A phenylalanine on one strand of ferrous iron transport protein A, from Alphaproteobacteria, offered an aromatic surface to a binder. The surrounding site also took in a helical stretch with alanine and methionine side chains, and several charged residues. The binder was a 113-residue nanobody, numbered sequentially rather than by an antibody scheme.

Target sequence: MTMDVSLQDMKPGDSARVVGFAKGERDYRQRLLAMGLTPGAEFSVTRVAPMGDPVEITVRNFTLTLRKAEAAILRAKRT

Starting nanobody: DVQLQASGGGSVQAGGSLRLSCVASQNISSLDAMGWYRQVPGSQRERVALILDDRTAYAGSVEGRFTISRDNAKNSIYLQMNNLKPEDSAVYYCRAYYWREYWGQGTQVTVSS

Co-folded model of the target and the binder:
């Protein structure tokens, strides 16, 4: 059974699809959208720094780094 | 509305360099992100480079050869393209994101063997 998770709770090797954004800072949502992390976008986690910041993900062969605060609001469903 | 004008395309021999420029109609420090995409006829437009705050990111195929930069005083971003290869030939588009995405007109880059 697949459950929604925060990107913050994911591990390297996990794959997921964006489902939405948690309530919080409007600027973080806009940054995620600006990077192409819209509902329906698929990604995989490639690296998580020891402090949880940054989180590295890959979207269609394009690697992005996310701040901890951005990762905290990204809601996803593991695939 | 954000208006974008891209320039700097042209023809060069393999191994050469070009610098693309993109001027925005509003203060780029207020935009959420900017970047460069490229498209070969018959293919989907692909992301080449992204700049957001103090972060940059690149497609793997151009990393180490291309550099995106920003000049807030000139309301511009640039793409410095070094060690160009024939597979870099494409129409290059400037993109900005501010509530939604905005696109400039393309500038053609042609790299000959």

The nanobody's framework and second binding loop (CDR2) covered the target's Phe62 and Met35, while CDR1 and CDR3 met the helix around its Ala34. All structures and binding changes described here came from computation, not bench measurements. Each variant was built on and compared with the best design so far, called the working design.

## Variant 1: Leu52Val

Leu52 in CDR2 lay against the target's Arg31. With valine there, predicted affinity was far lower, and the substitution was dropped. The model could not place this variant reliably, so any lost reach of the shorter side chain remained conjecture.

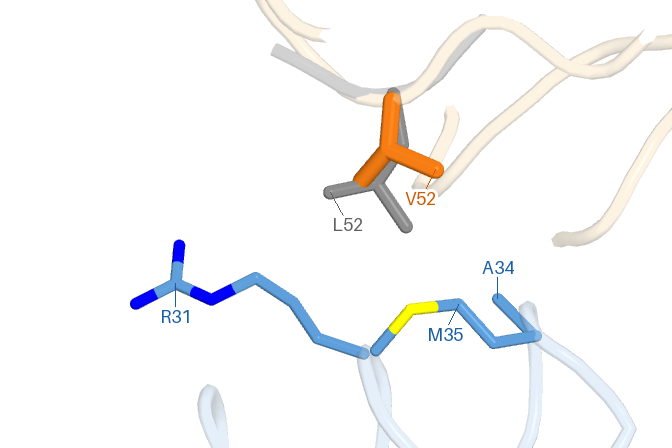
Leu52Val laid onto the earlier design's pose, with the old side chain gray, the new one orange, and target Arg31, Ala34 and Met35 blue. In every panel, a dashed line is a polar contact in that particular model; the text follows the consensus of the predictions, so the two can differ.

## Variant 2: Arg55Gln

Arg55 in CDR2 formed a salt bridge with target Glu70, hydrogen-bonded to the backbone of Thr65, and rested against Arg67 despite their shared charge. The glutamine variant was predicted to bind much worse and was set aside. No dependable pose emerged. Glutamine can donate hydrogen bonds but is shorter and neutral, so losing the salt bridge was a plausible cause.

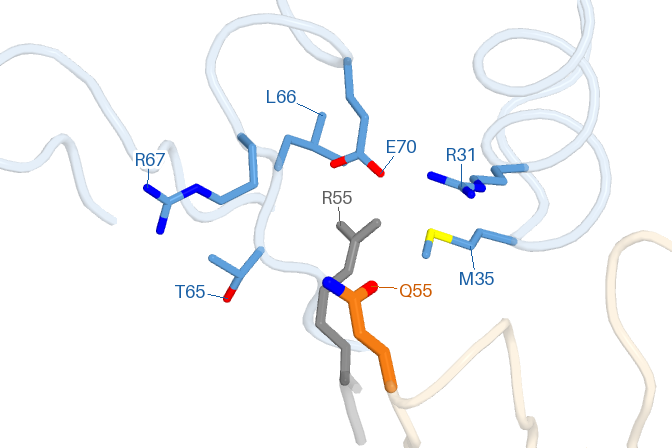
Arg55Gln beside target Thr65, Arg67 and Glu70.

## Variant 3: Thr56Leu

Thr56 in CDR2 had no consistent contact with the target. Leucine left predicted binding about the same, and threonine stayed. The new side chain found no partner either, which probably explained the indifference, although binder Asp53 now lay near the like-charged target Glu70.

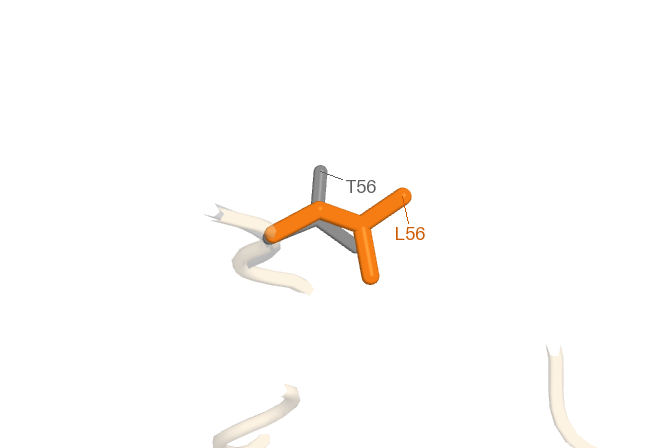
Thr56Leu, with no target residue close enough to be drawn.

## Variant 4: Ala33Gly

Ala33 in CDR1 packed against the target's Ala34. The substitution was predicted to stabilize the complex and entered the working design. Glycine only grazed Ala34, and binder Asp53 again sat near target Glu70. Neither change explained the gain, though removing a methyl group may have let the loop settle more comfortably against the helix.

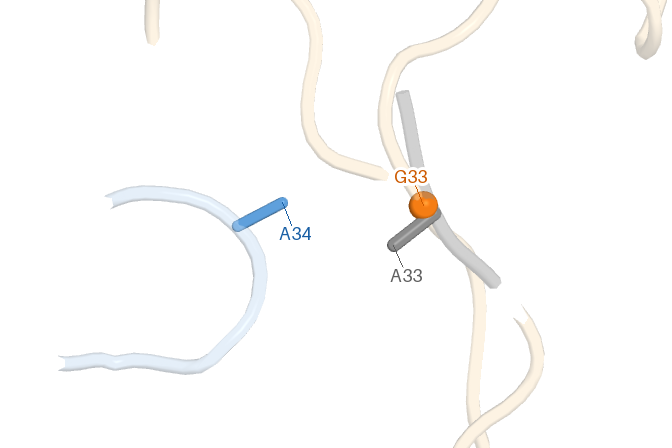
Ala33Gly opposite target Ala34.

## Variant 5: Asp53Gly

Asp53 in CDR2 paired with the target's Arg31 while lying near Glu70. The glycine variant was much less likely to bind, by the model, and was discarded. Glycine made no lasting contact, and binder Asp54 also lost its salt bridge to target Arg67. The lost charge pairing, perhaps compounded by a looser loop, apparently outweighed any relief of repulsion from Glu70.

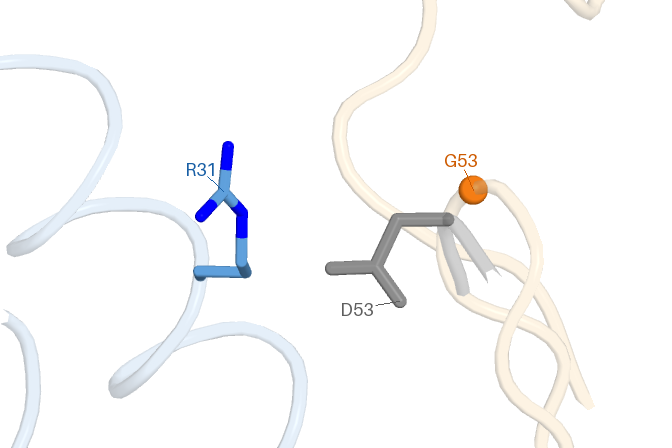
Asp53Gly near target Arg31.

## Variant 6: Asp32Pro

Asp32 in CDR1 only brushed the target's Gln30 and Ala34. In the model, proline scored below the working design, so it was not kept. It packed against Gln30, and new hydrogen bonds ran from binder Arg47 to the backbone of target Val59 and from the binder's Trp99 backbone to Gln30. These additions did not account for the decline, but proline's rigid backbone may have suited the loop poorly.

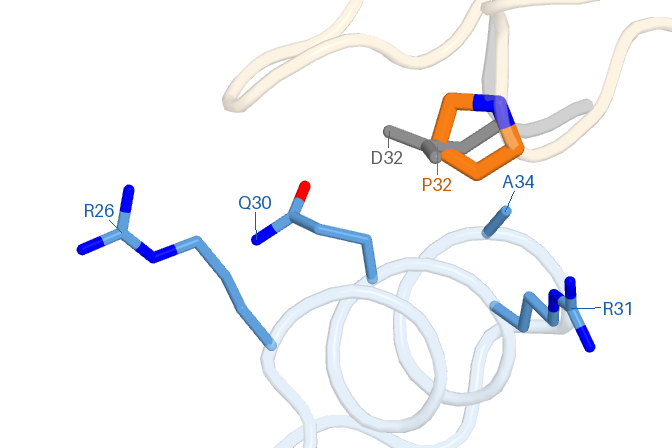
Asp32Pro facing target Gln30, Arg31 and Ala34.

## Variant 7: Tyr97Met

Tyr97 in CDR3 rested on the target's Leu33 and Ala34. Methionine was predicted to destabilize the complex severely, and tyrosine was retained. The variant's position on the target was too uncertain to read contacts from. A flexible chain may have been a poor substitute for a flat, rigid ring on this nonpolar patch.

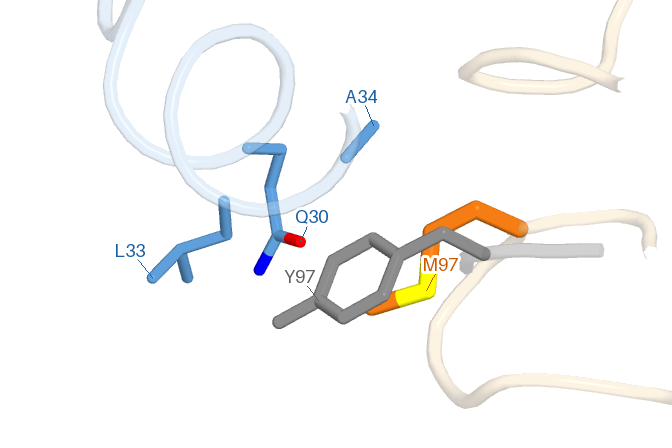
Tyr97Met by target Gln30, Leu33 and Ala34.

## Variant 8: Asp32Tyr

Asp32 still made only glancing contact with target Gln30 and Ala34. The tyrosine variant was predicted to bind better and became the working design, with Gly33 carried along. Tyr32 packed against target Asp27 and Gln30 and hydrogen-bonded to Asp27, while binder Leu52 lost a contact with Met35. Tyrosine probably helped by covering more of the helix and offering the acidic Asp27 a hydrogen bond donor in place of another negative charge.

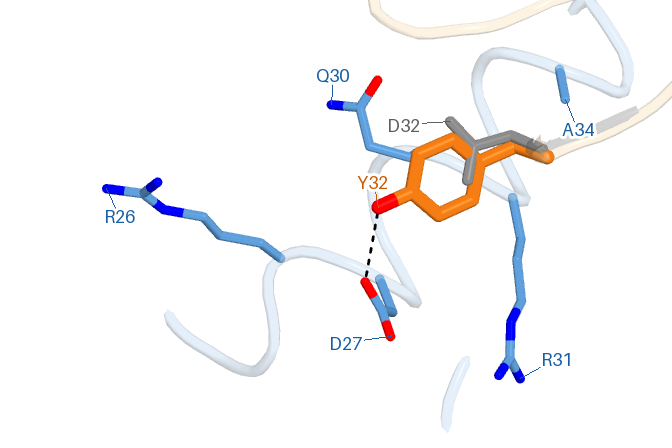
Asp32Tyr alongside target Asp27, Gln30 and Ala34.

## Variant 9: Arg95Glu

Arg95 in CDR3 donated a hydrogen bond to the backbone of target Ala34. Reversing the charge made little difference to predicted affinity, and the substitution was not adopted. Glu95 had no regular partner, but binder Arg47 picked up a hydrogen bond to the Ala34 backbone and Leu52 regained Met35. Those adjustments may have compensated for the loss.

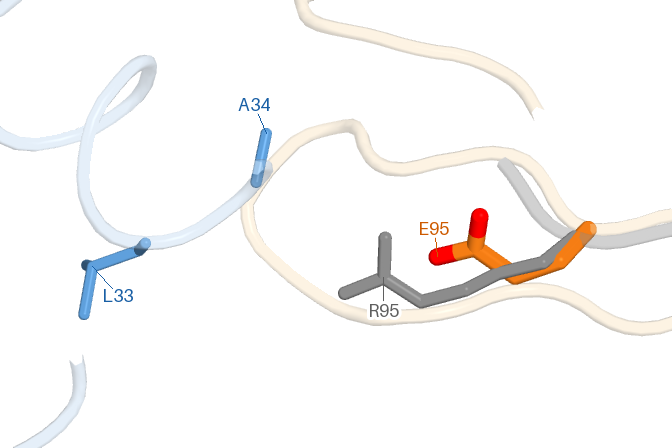
Arg95Glu near target Leu33 and Ala34.

## Variant 10: Tyr97Leu

Leucine replaced the CDR3 ring that covered target Leu33 and Ala34. Predicted affinity fell steeply, leaving the working design as it was. Leu97 still touched both residues, binder Leu52 reached Met35, and the binder's Tyr98 backbone bonded to Gln30. Arg95 lost its bond to Ala34, but variant 9 had tolerated that. The contacts thus gave no clear explanation, hinting that tyrosine's shape mattered beyond simple hydrophobic contact.

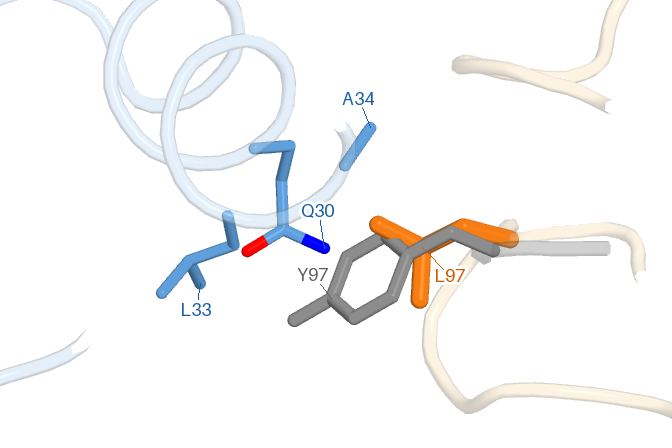
Tyr97Leu against target Leu33 and Ala34.

## Variant 11: Arg55Ser

Binder Arg55 still linked the target's Thr65 backbone and Glu70, flanked by target Arg31 and Arg67. By the model, the serine variant was far less likely to bind, and it was rejected. As with glutamine, there was no trustworthy pose. A small neutral side chain presumably could not span these partners or complement Glu70's charge.

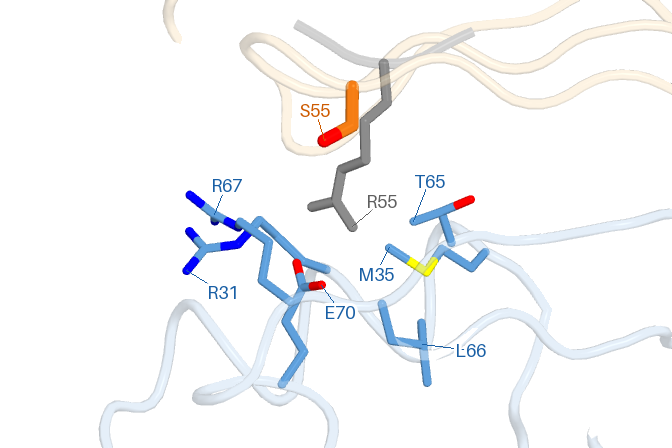
Arg55Ser amid target Arg31, Thr65, Arg67 and Glu70.

## Variant 12: Trp99Gly

Trp99 in CDR3 leaned on the target's Arg26 and Gln30. Removing its side chain left the computed result essentially level, and tryptophan remained in the working design. Gly99 scarcely reached Gln30, while binder Asp53 regained its salt bridge with Arg31. Either the large ring contributed little, or that bridge offset its loss.

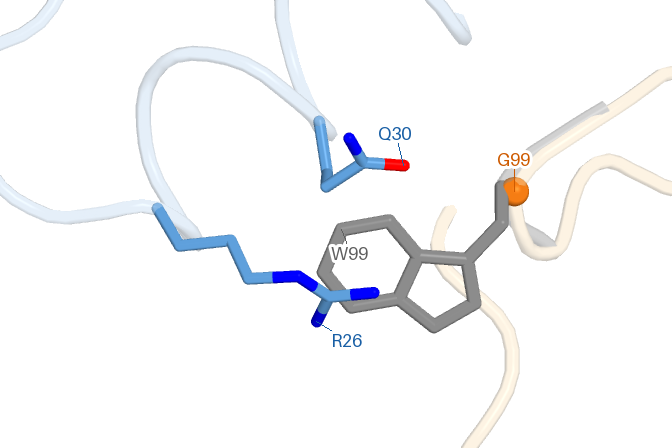
Trp99Gly next to target Arg26 and Gln30.

## Variant 13: Trp99Thr

Threonine took the place of the same tryptophan over target Arg26 and Gln30. The variant was predicted to bind about as well and was not carried forward. Thr99 touched both residues only lightly, and no compensating contact appeared, which supported the view that the ring added little.

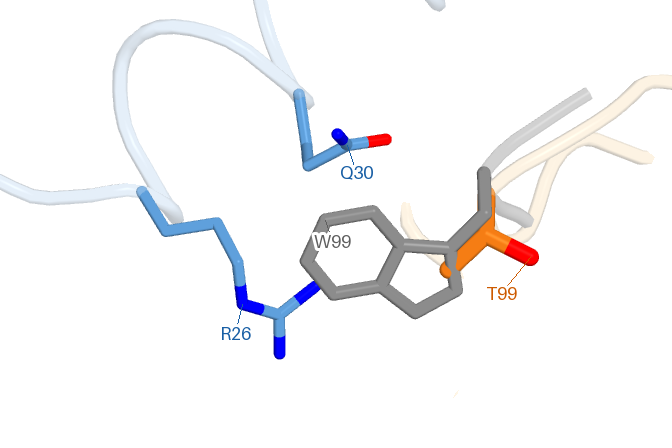
Trp99Thr beside target Arg26 and Gln30.

## Variant 14: Tyr97Ser

Serine replaced Tyr97, the CDR3 partner of target Leu33 and Ala34. This variant was predicted to bind worse, though less drastically than with methionine or leucine, and was dropped. Ser97 kept Ala34 but lost Leu33. All three replacements lacked the aromatic ring, a likely shared cause, although the contacts did not show why the smallest cost least.

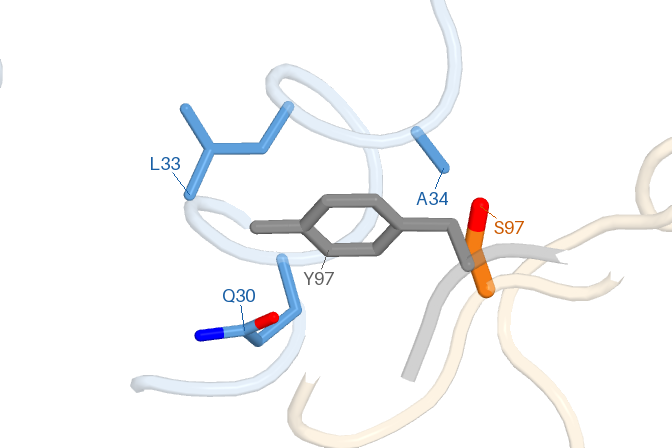
Tyr97Ser opposite target Leu33 and Ala34.

## Variant 15: Arg55His

Histidine was placed where binder Arg55 had engaged target Thr65, Arg67 and Glu70. The variant scored far below the working design in the model, so arginine stayed. His55 merely skimmed Met35 and Thr65, with no salt bridge. Binder Leu52 gained Met35 and Asp53 moved away from Glu70. Short and mostly uncharged, histidine seemed to lack the same reach and positive charge as glutamine and serine.

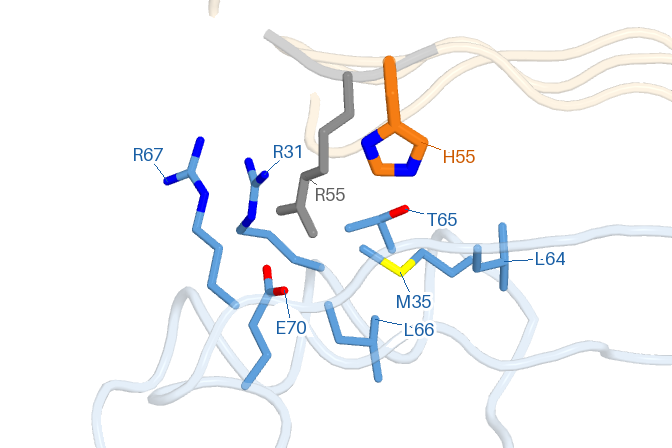
Arg55His near target Met35, Thr65 and Glu70.

## Variant 16: Ala57Met

Ala57 in CDR2 touched the target's Phe62. With methionine, predicted affinity was higher, and the substitution joined the working design. Met57 kept Phe62 and extended to Leu64 and Thr65, so fuller nonpolar packing along the strand was the likely benefit. Elsewhere, binder Asp53 paired with Arg31 and the Tyr98 backbone bonded to Gln30, while Asp54 lost Arg67 and Ala59 lost Phe62.

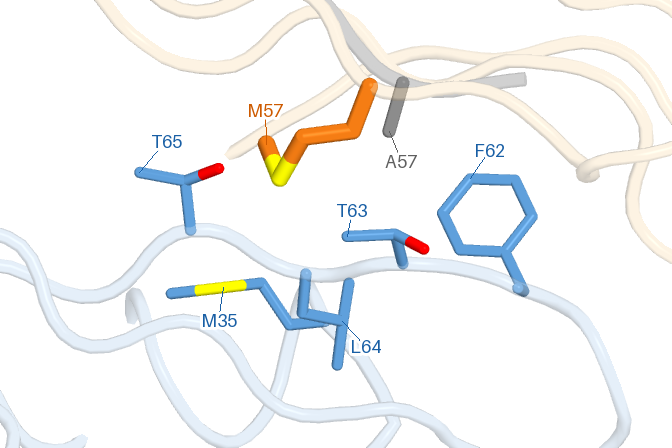
Ala57Met along target Phe62, Leu64 and Thr65.

## Variant 17: Leu52Val

The substitution from variant 1 recurred, with Leu52 now resting on both target Arg31 and Met35. This time predicted binding hardly changed, and leucine was kept. Val52 held both contacts, and binder Ala59 returned to Phe62. The substitutions gained in between may have anchored the complex enough to tolerate a shorter side chain.

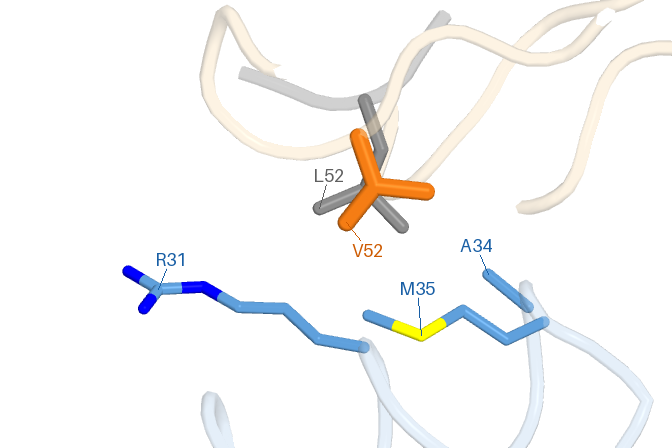
Leu52Val beside target Arg31, Ala34 and Met35.

## The resulting design

The best design overall was variant 16, carrying Asp32Tyr + Ala33Gly + Ala57Met. It was predicted to bind far better than the starting nanobody, with a confidently modelled interface.

Final nanobody: DVQLQASGGGSVQAGGSLRLSCVASQNISSLYGMGWYRQVPGSQRERVALILDDRTMYAGSVEGRFTISRDNAKNSIYLQMNNLKPEDSAVYYCRAYYWREYWGQGTQVTVSS

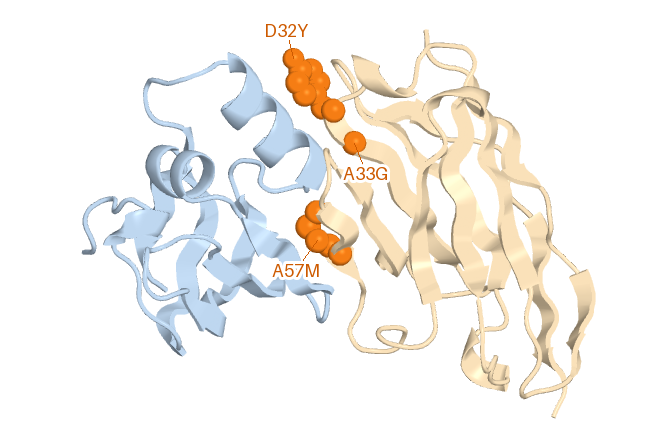
The whole final complex, with the target pale blue, the binder pale orange, and side chains that differ from the start as orange spheres.

## What the predictions favored

Along the target's helix, the predictions favored binder tyrosines: Tyr97 over Leu33 and Ala34, and Tyr32 reaching Asp27 and Gln30. Glycine was preferred to alanine at binder position 33. On the strand, they favored a long nonpolar side chain, Met57, across Phe62, Leu64 and Thr65. The charged part of the site called for binder Arg55 to reach Glu70 and the Thr65 backbone, and for Asp53 opposite Arg31.

Binder Arg47 and Leu50 also engaged target Met35 and Phe62, and the backbones of Tyr58 and Gly60 bonded to those of target Thr63 and Asn61, but these positions were never varied. Binder positions 56, 95 and 99 tolerated the substitutions tried, whereas valine at 52 was tolerated only in the improved design. The predictions argued against shorter, neutral side chains at 55, non-aromatic ones at 97, glycine at 53 and proline at 32.